The site on this NTF2 fold domain-containing protein from Empedobacter posed a mixed chemical problem. A helical stretch rich in lysine, aspartate and amide side chains lay beside a loop carrying leucine, tyrosine, isoleucine and glycines. A binder had to accommodate both signs of charge, cover nonpolar surface and satisfy exposed backbone groups. All structures and binding outcomes here were predicted from models of the complex, not measured.

Target: MNHIFLSLSFVFLLFNYSCGQDSKNRIALSKEAAEYQLKEVLANNKLHNIINSKDKIIKNQETLISVIEPILFDIYGKKNIEDQKPYGINDFGNYYVVNGTLDKNYIGGTFLIIIDKRNAQILKMTHGK

Starting minibinder, 63 residues: VTEALERLLEEYPFFRYRRASSGEIVVAVYVEGGRVYVEIEIPADATDEEIEEAVREALARAA

This is the structural model for those sequences.
């Protein structure tokens, strides 16, 4: 009884003091608890894409752009991607297909990204030369 | 379009070019992972060697 109780109390105290050094009024999951959440999902494909939303999570072009641009900017460079505007955006129901554009006189490559609106899964992301 | 421009297009991942209405070759290259823009104008009659030198010199200055 006492050894088990003391062990549980010790773990509880460490959990409370070890979470988020800059989050004084907040308690986050410990790394170990977060890892457990990840392992549960990875162990069971039926737990994939559990999304508490009535609708597709990418609902319109504004959300689409806000989701894809941070990734495109970091991988392909912000200036390079911004200079490929206006983007070509094609809506195929559950999917957006987005491509960069150049002025018609330019020779060069652009990006292509294909994303599932339902779960924000990137199906393809490439950049031509 | 010259062999030099085709080689540069293969060599640099974010390389673009066009011919201006004046006939000059406009080159746009994005360096530092696509974050920094470099643009140069190259004379219409530039040789392949002159084109490559102009691009490399511009990129060296931008670094």
């Amino acid at each position: 009884m006492n050894h088990i109780f003391l062990s549980l109390s010790f773990v509880f105290l460490l959990f409370n003091y070890s979470c988020g050094q800059d989050s004084k009024n907040r308690i986050a999951l410990s790394k170990e608890a977060a890892e457990y959440q990840l392992k549960e999902v990875l162990a069971n494909n039926k737990l994939h894409n559990i999304i508490n939303s009535k609708d597709k999570i990418i609902k319109n072009q504004e959300t689409l752009i806000s989701v894809i641009e941070p990734i495109l900017f970091d991988i392909y460079g912000k200036k390079n991607i911004e200079d490929q505007k206006p983007y070509g955006i094609n809506d195929f129901g559950n999917y957006y297909v987005v491509n960069g554009t150049l002025d018609k006189n330019y020779i060069g490559g652009t990006f292509l990204i294909i994303i599932d609106k339902r779960n924000a899964q990137i199906l393809k992301m490439t950049h031509g030369k | 379009v010259t062999e030099a421009l085709e080689r540069l297009l293969e060599e640099y991942p974010f390389f673009r070019y066009r011919r201006a209405s004046s006939g000059e070759i406009v080159v746009a290259v994005y360096v530092e992972g696509g974050r920094v823009y470099v643009e140069i104008e190259i004379p219409a009659d530039a040789t392949d060697e002159e084109i490559e030198e102009a691009v490399r010199e511009a990129l060296a200055r931008a670094a």

Mutations were always made in the binder, on the best design so far, called the reference.

## Design 1: Glu10 and Tyr17

Glu10 to Asp was paired with Tyr17 to Leu. Helical Glu10 had grazed target Lys129, while Tyr17, on the first strand, lay against target Ile107 and shared a backbone hydrogen bond with it. Under these mutations, the predicted interface became far weaker. No reliable pose emerged. Losing the ring may have unsettled the strand pairing, but neither change was tested alone.

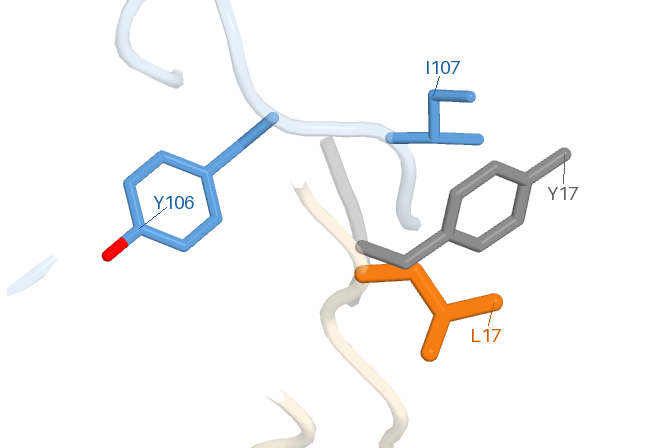
Tyr17 to Leu near target Tyr106 and Ile107, with the old side chain gray, the new one orange and target residues blue. These views use one predicted model apiece and draw its polar contacts as dashes; only those that persist from model to model count as bonds in the text.

## Design 2: Tyr30

Tyr30 to Pro replaced a second-strand ring that covered target Lys79, Asn80 and Asp83 and hydrogen-bonded to the aspartate. With proline introduced, the computed verdict was impaired binding. The binder could not be placed with confidence, plausibly because proline lacks the ring's reach and hydroxyl and fits strands poorly.

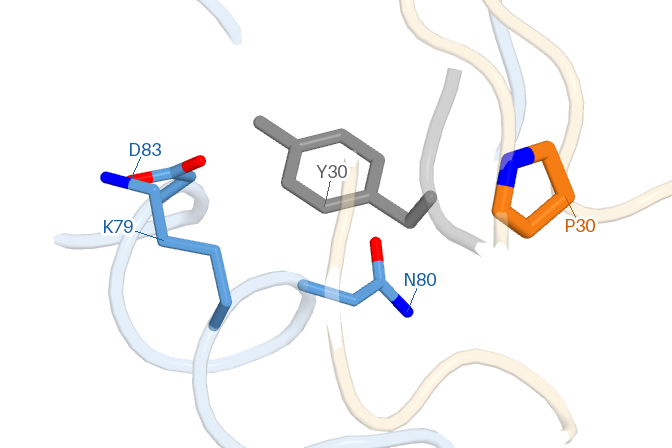
Tyr30 to Pro beside target Lys79, Asn80 and Asp83.

## Design 3: Arg16

Arg16 to Leu altered a first-strand residue that rested on target Leu102 and Tyr106 and hydrogen-bonded to target Asn80 and the Gly109 backbone. For predicted binding, this was detrimental. The pose became uncertain, suggesting that nonpolar contact could not replace arginine's hydrogen-bonding tip.

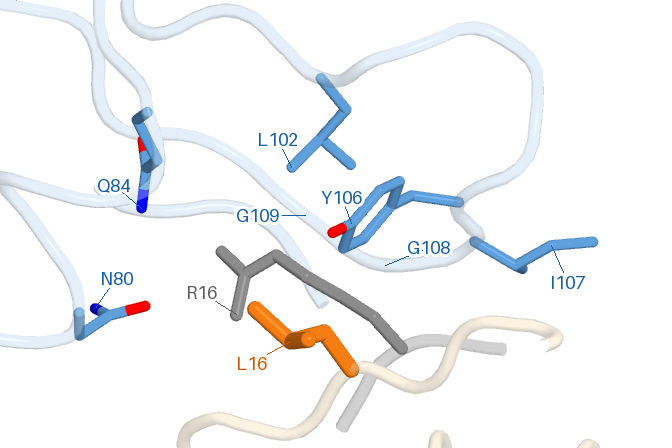
Arg16 to Leu among target Asn80, Leu102, Tyr106 and Gly109.

## Design 4: Ala28 and Arg35

Ala28 to Lys came with Arg35 to Asn. Ala28, on the second strand, had scarcely reached target Tyr106, and loop residue Arg35 formed a salt bridge with target Asp74. The calculations indicated that the pair favored complex formation, and it became the reference. Lys28 now leaned on Tyr106, and Asn35 hydrogen-bonded to the backbone of target Lys78. Either could have outweighed the lost salt bridge.

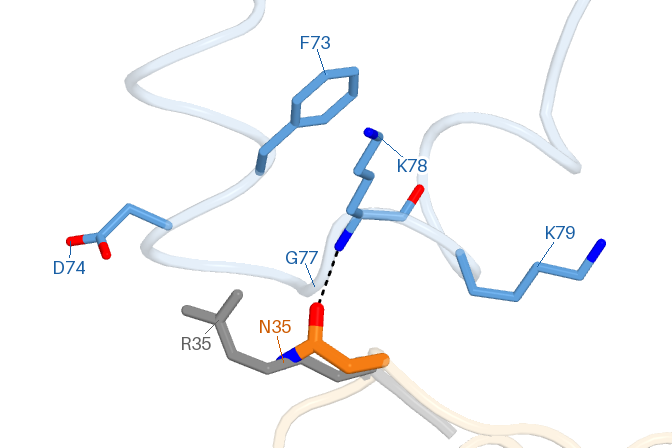
Arg35 to Asn near target Asp74, Lys78 and Lys79.

## Design 5: Arg18

Arg18 to Lys changed a first-strand side chain that ran along target Asn105 and Tyr106, hydrogen-bonding to the latter. The modelled interface became neither stronger nor weaker, so the reference stood. Lysine kept contact with both residues without the hydrogen bond, which therefore seemed dispensable.

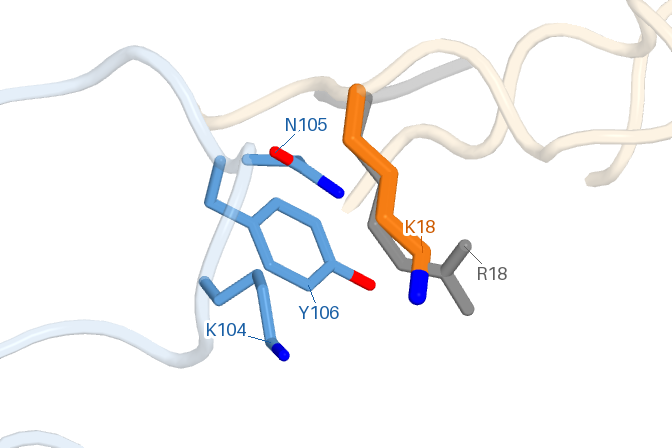
Arg18 to Lys near target Asn105 and Tyr106.

## Design 6: Arg16

Arg16 to Glu reversed the charge lying between target Asn80, Leu102, Tyr106 and Gly109. The predicted verdict was severe impairment. No dependable binding mode remained. A carboxylate cannot donate arginine's hydrogen bonds, and nearby target Asp83 may have repelled it.

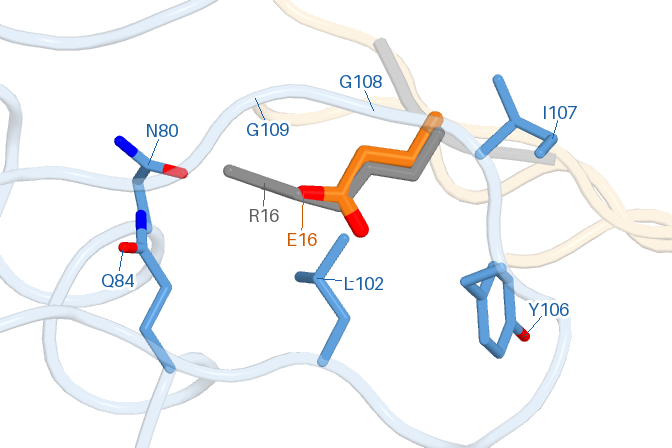
Arg16 to Glu, laid onto the reference's pose, among target Asn80, Leu102, Tyr106 and Gly109.

## Design 7: Val36

Val36 to Ser affected a third-strand residue that only brushed target Lys79. For computed binding, it was beneficial, and the reference took on Ser36. The serine made no lasting target contact, but the interface shifted. Binder Glu6 gained a salt bridge to target Lys129, Leu9 met target Gly108, and the Pro13 backbone hydrogen-bonded to target His127. Binder Glu10, Phe14 and Arg16 gave up contacts with target Lys129, Asn80 and Gly109, respectively. The benefit was probably indirect, through altered seating of the binder.

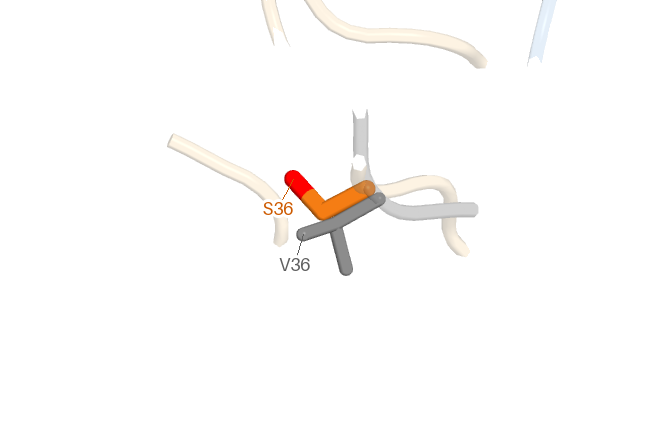
Val36 to Ser, with no target residue close enough to be drawn.

## Design 8: Arg18

Arg18 to Gly removed the side chain lying along target Asn105 and Tyr106. The calculations indicated that this strongly disfavored complex formation. Glycine hardly touched either residue, and the recently gained contacts of binder Glu6, Leu9 and Pro13 disappeared, although hydrogen bonds to the target backbone formed elsewhere. Since lysine had been tolerated, a long, positively charged side chain seemed to matter; glycine may also have loosened the strand.

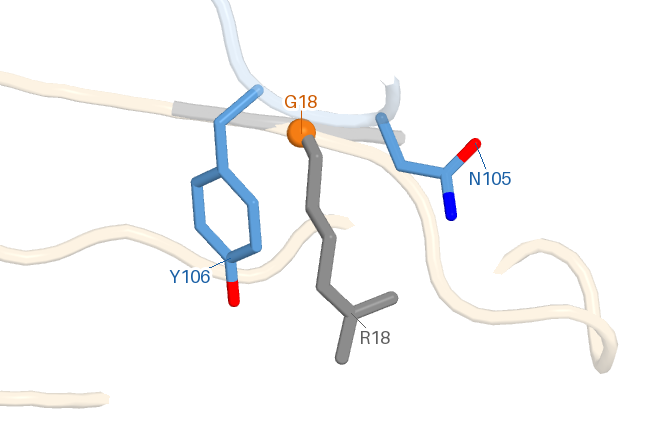
Arg18 to Gly near target Asn105 and Tyr106.

## Design 9: Phe14 and Tyr37

Phe14 to Ile was combined with Tyr37 to His. Loop residue Phe14 had nestled against target Tyr76 and His127, and third-strand Tyr37 against target Lys79. Under these mutations, the predicted interface weakened greatly. Ile14 touched Asn80 and His127 of the target but left Tyr76, His37 barely reached Lys79, and binder Phe15 lost its backbone pairing with target Gly109. Poorer nonpolar contact at either position could have been responsible.

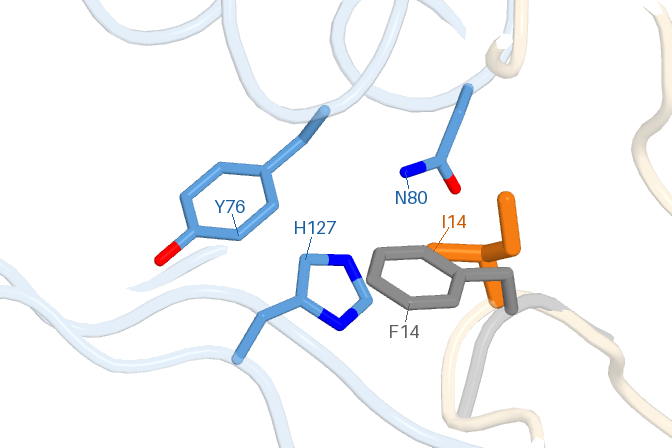
Phe14 to Ile among target Tyr76, Asn80 and His127.

## Design 10: Arg16

Arg16 to Phe replaced a side chain that now hydrogen-bonded to target Asn80 and the Asp83 backbone while contacting Asp83, Leu102 and Tyr106. With the ring introduced, the computed verdict was impairment. Phe16 fitted against target Gln84, Leu102, Tyr106 and Gly108, and binder Lys28 gained a salt bridge to target Asp83. As with leucine, packing apparently could not compensate for arginine's polar interactions.

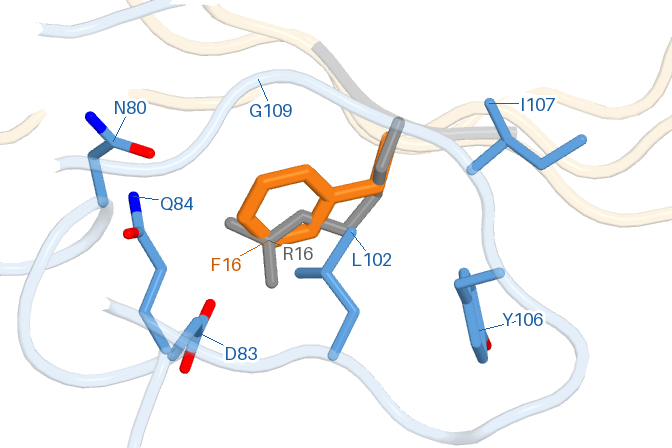
Arg16 to Phe among target Asn80, Asp83, Gln84, Leu102 and Tyr106.

## Design 11: Gly34

Gly34 to Tyr added bulk to a loop residue whose backbone hydrogen-bonded to that of target Lys78. For predicted binding, this was highly detrimental. Tyr34 reached target Tyr76 and paired with the Asn80 backbone instead, while binder Glu6, Leu9 and Pro13 lost contacts. The turn may have needed glycine's small size or conformational freedom to seat the binder.

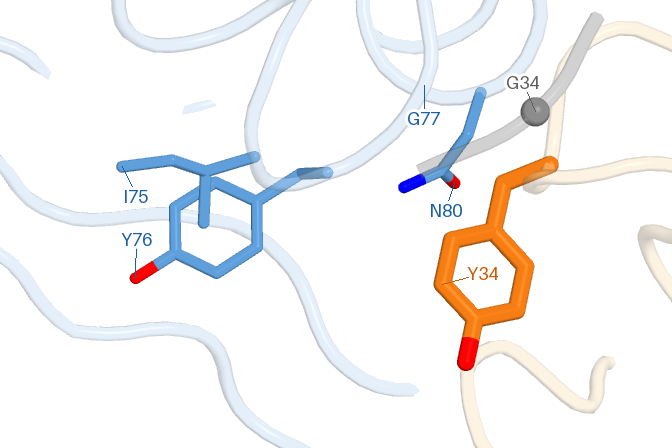
Gly34 to Tyr near target Tyr76, Gly77 and Asn80.

## Design 12: Asn35

Asn35 to Glu replaced the amide that hydrogen-bonded to the backbone of target Lys78. The calculations indicated that it was about neutral toward complex formation, and Asn35 stayed. Glu35 merely skimmed target Lys78 and Lys79, with no salt bridge, so the asparagine's hydrogen bond probably contributed little.

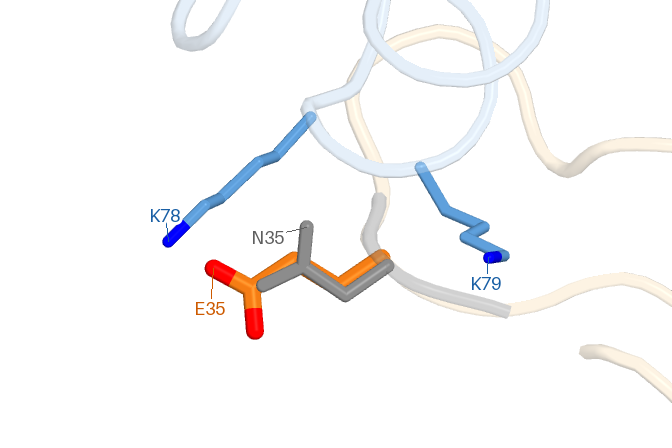
Asn35 to Glu beside target Lys78 and Lys79.

## Design 13: Tyr37

Tyr37 to Leu exchanged the ring resting on target Lys79 for an aliphatic side chain. The modelled interface became stronger, making this the reference. Leu37 kept the same partner, so the contacts alone did not explain the gain. Leucine may have suited the lysine's hydrocarbon stem better than tyrosine or the more polar histidine.

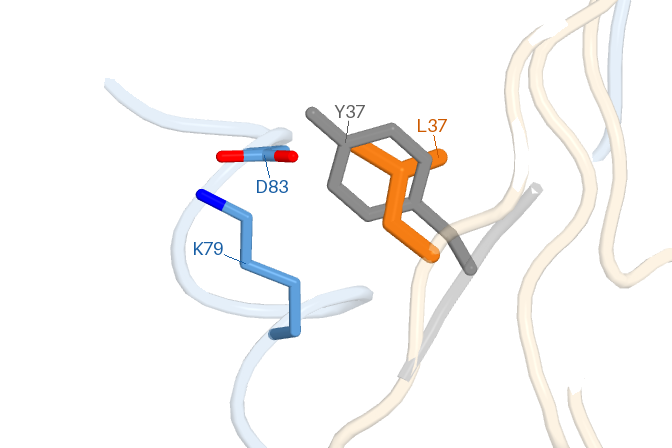
Tyr37 to Leu near target Lys79 and Asp83.

## Design 14: Tyr30

Tyr30 to Leu removed the ring spanning target Lys79, Asn80 and Asp83, along with its hydrogen bond to Asp83. The predicted verdict was major impairment. Leu30 retained only Asn80, and binder Leu37 moved from target Lys79 to Asp83. New salt bridges from binder Arg16 and Lys28 to that aspartate did not rescue it. Together with the proline result, this suggested a need for tyrosine's broad ring, its hydroxyl or both.

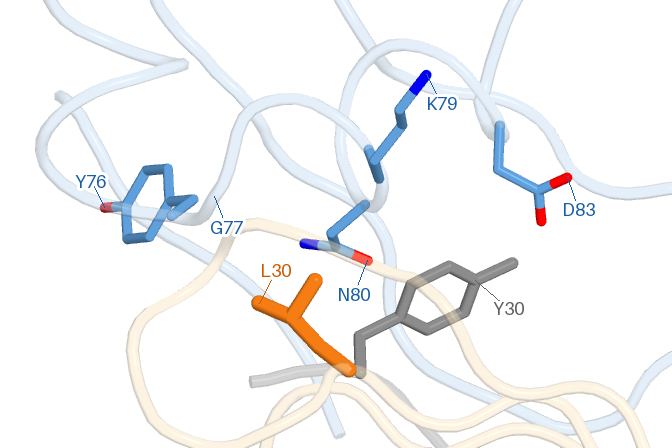
Tyr30 to Leu beside target Lys79, Asn80 and Asp83.

## Design 15: Leu9 and Gly33

Leu9 to Ala accompanied Gly33 to Asn. Helical Leu9 had contacted target Ile107 and Gly108, and the loop backbone at Gly33 hydrogen-bonded to that of target Ile75. For computed binding, the pair was roughly neutral and was not kept. Ala9 only grazed target Lys129, while Asn33 paired with the target Gly77 backbone. Both positions may have been tolerant, or their effects may have cancelled.

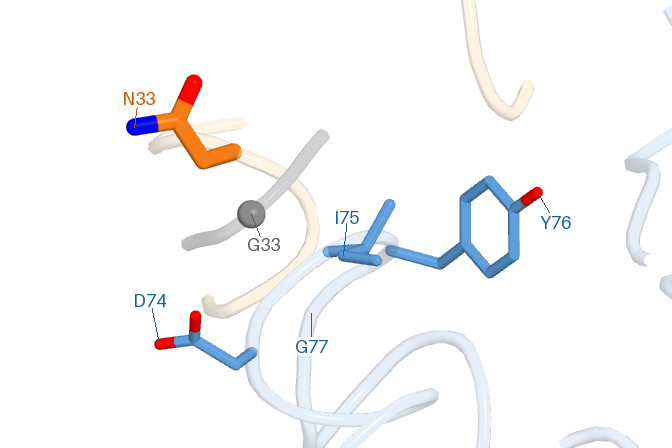
Gly33 to Asn near target Ile75, Tyr76 and Gly77.

## Design 16: Lys28

Lys28 to Tyr changed a side chain that leaned on target Tyr106. The calculations indicated that it disfavored complex formation. Tyr28 still contacted Tyr106, but binder Arg18 lost its hydrogen bond there. Since Lys18 had managed without that bond, crowding or the loss of positive charge near target Asp83 seemed likelier causes.

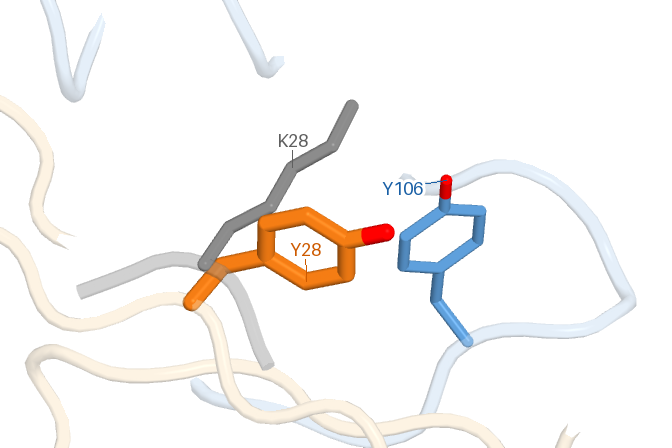
Lys28 to Tyr beside target Tyr106.

## What this target wants

The best was design 13, carrying Ala28 to Lys, Arg35 to Asn, Val36 to Ser and Tyr37 to Leu. It had a confidently modelled interface and far better predicted binding than the start.

Final sequence: VTEALERLLEEYPFFRYRRASSGEIVVKVYVEGGNSLVEIEIPADATDEEIEEAVREALARAA

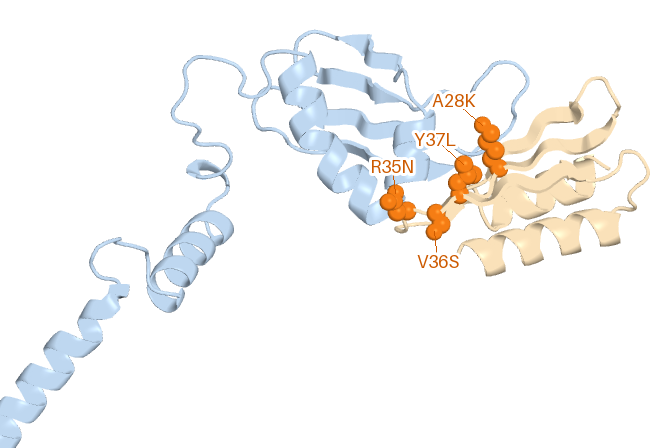
The final complex, with the target pale blue, the binder pale orange and side chains that differ from the start as orange spheres.

The predictions favored a first strand paired through the backbones of binder Phe15 and Tyr17 with target Gly109 and Ile107. They favored arginine at binder position 16, bridging the target's helix and loop, and arginine or lysine at 18 and lysine at 28 against target Tyr106. Facing the helical stretch around target Lys79, they preferred tyrosine at 30, glycine at 34 and leucine at 37, with serine at 36 apparently helping indirectly. Phe14 and Tyr17 looked worth keeping, though both were changed only in pairs, while position 35 accepted either an amide or an acid.

The models argued against acidic or nonpolar replacements at 16, glycine at 18, proline or leucine at 30, and tyrosine at 28 or 34. Extra contacts, even salt bridges, did not reliably improve predicted binding when they came at the expense of these central interactions.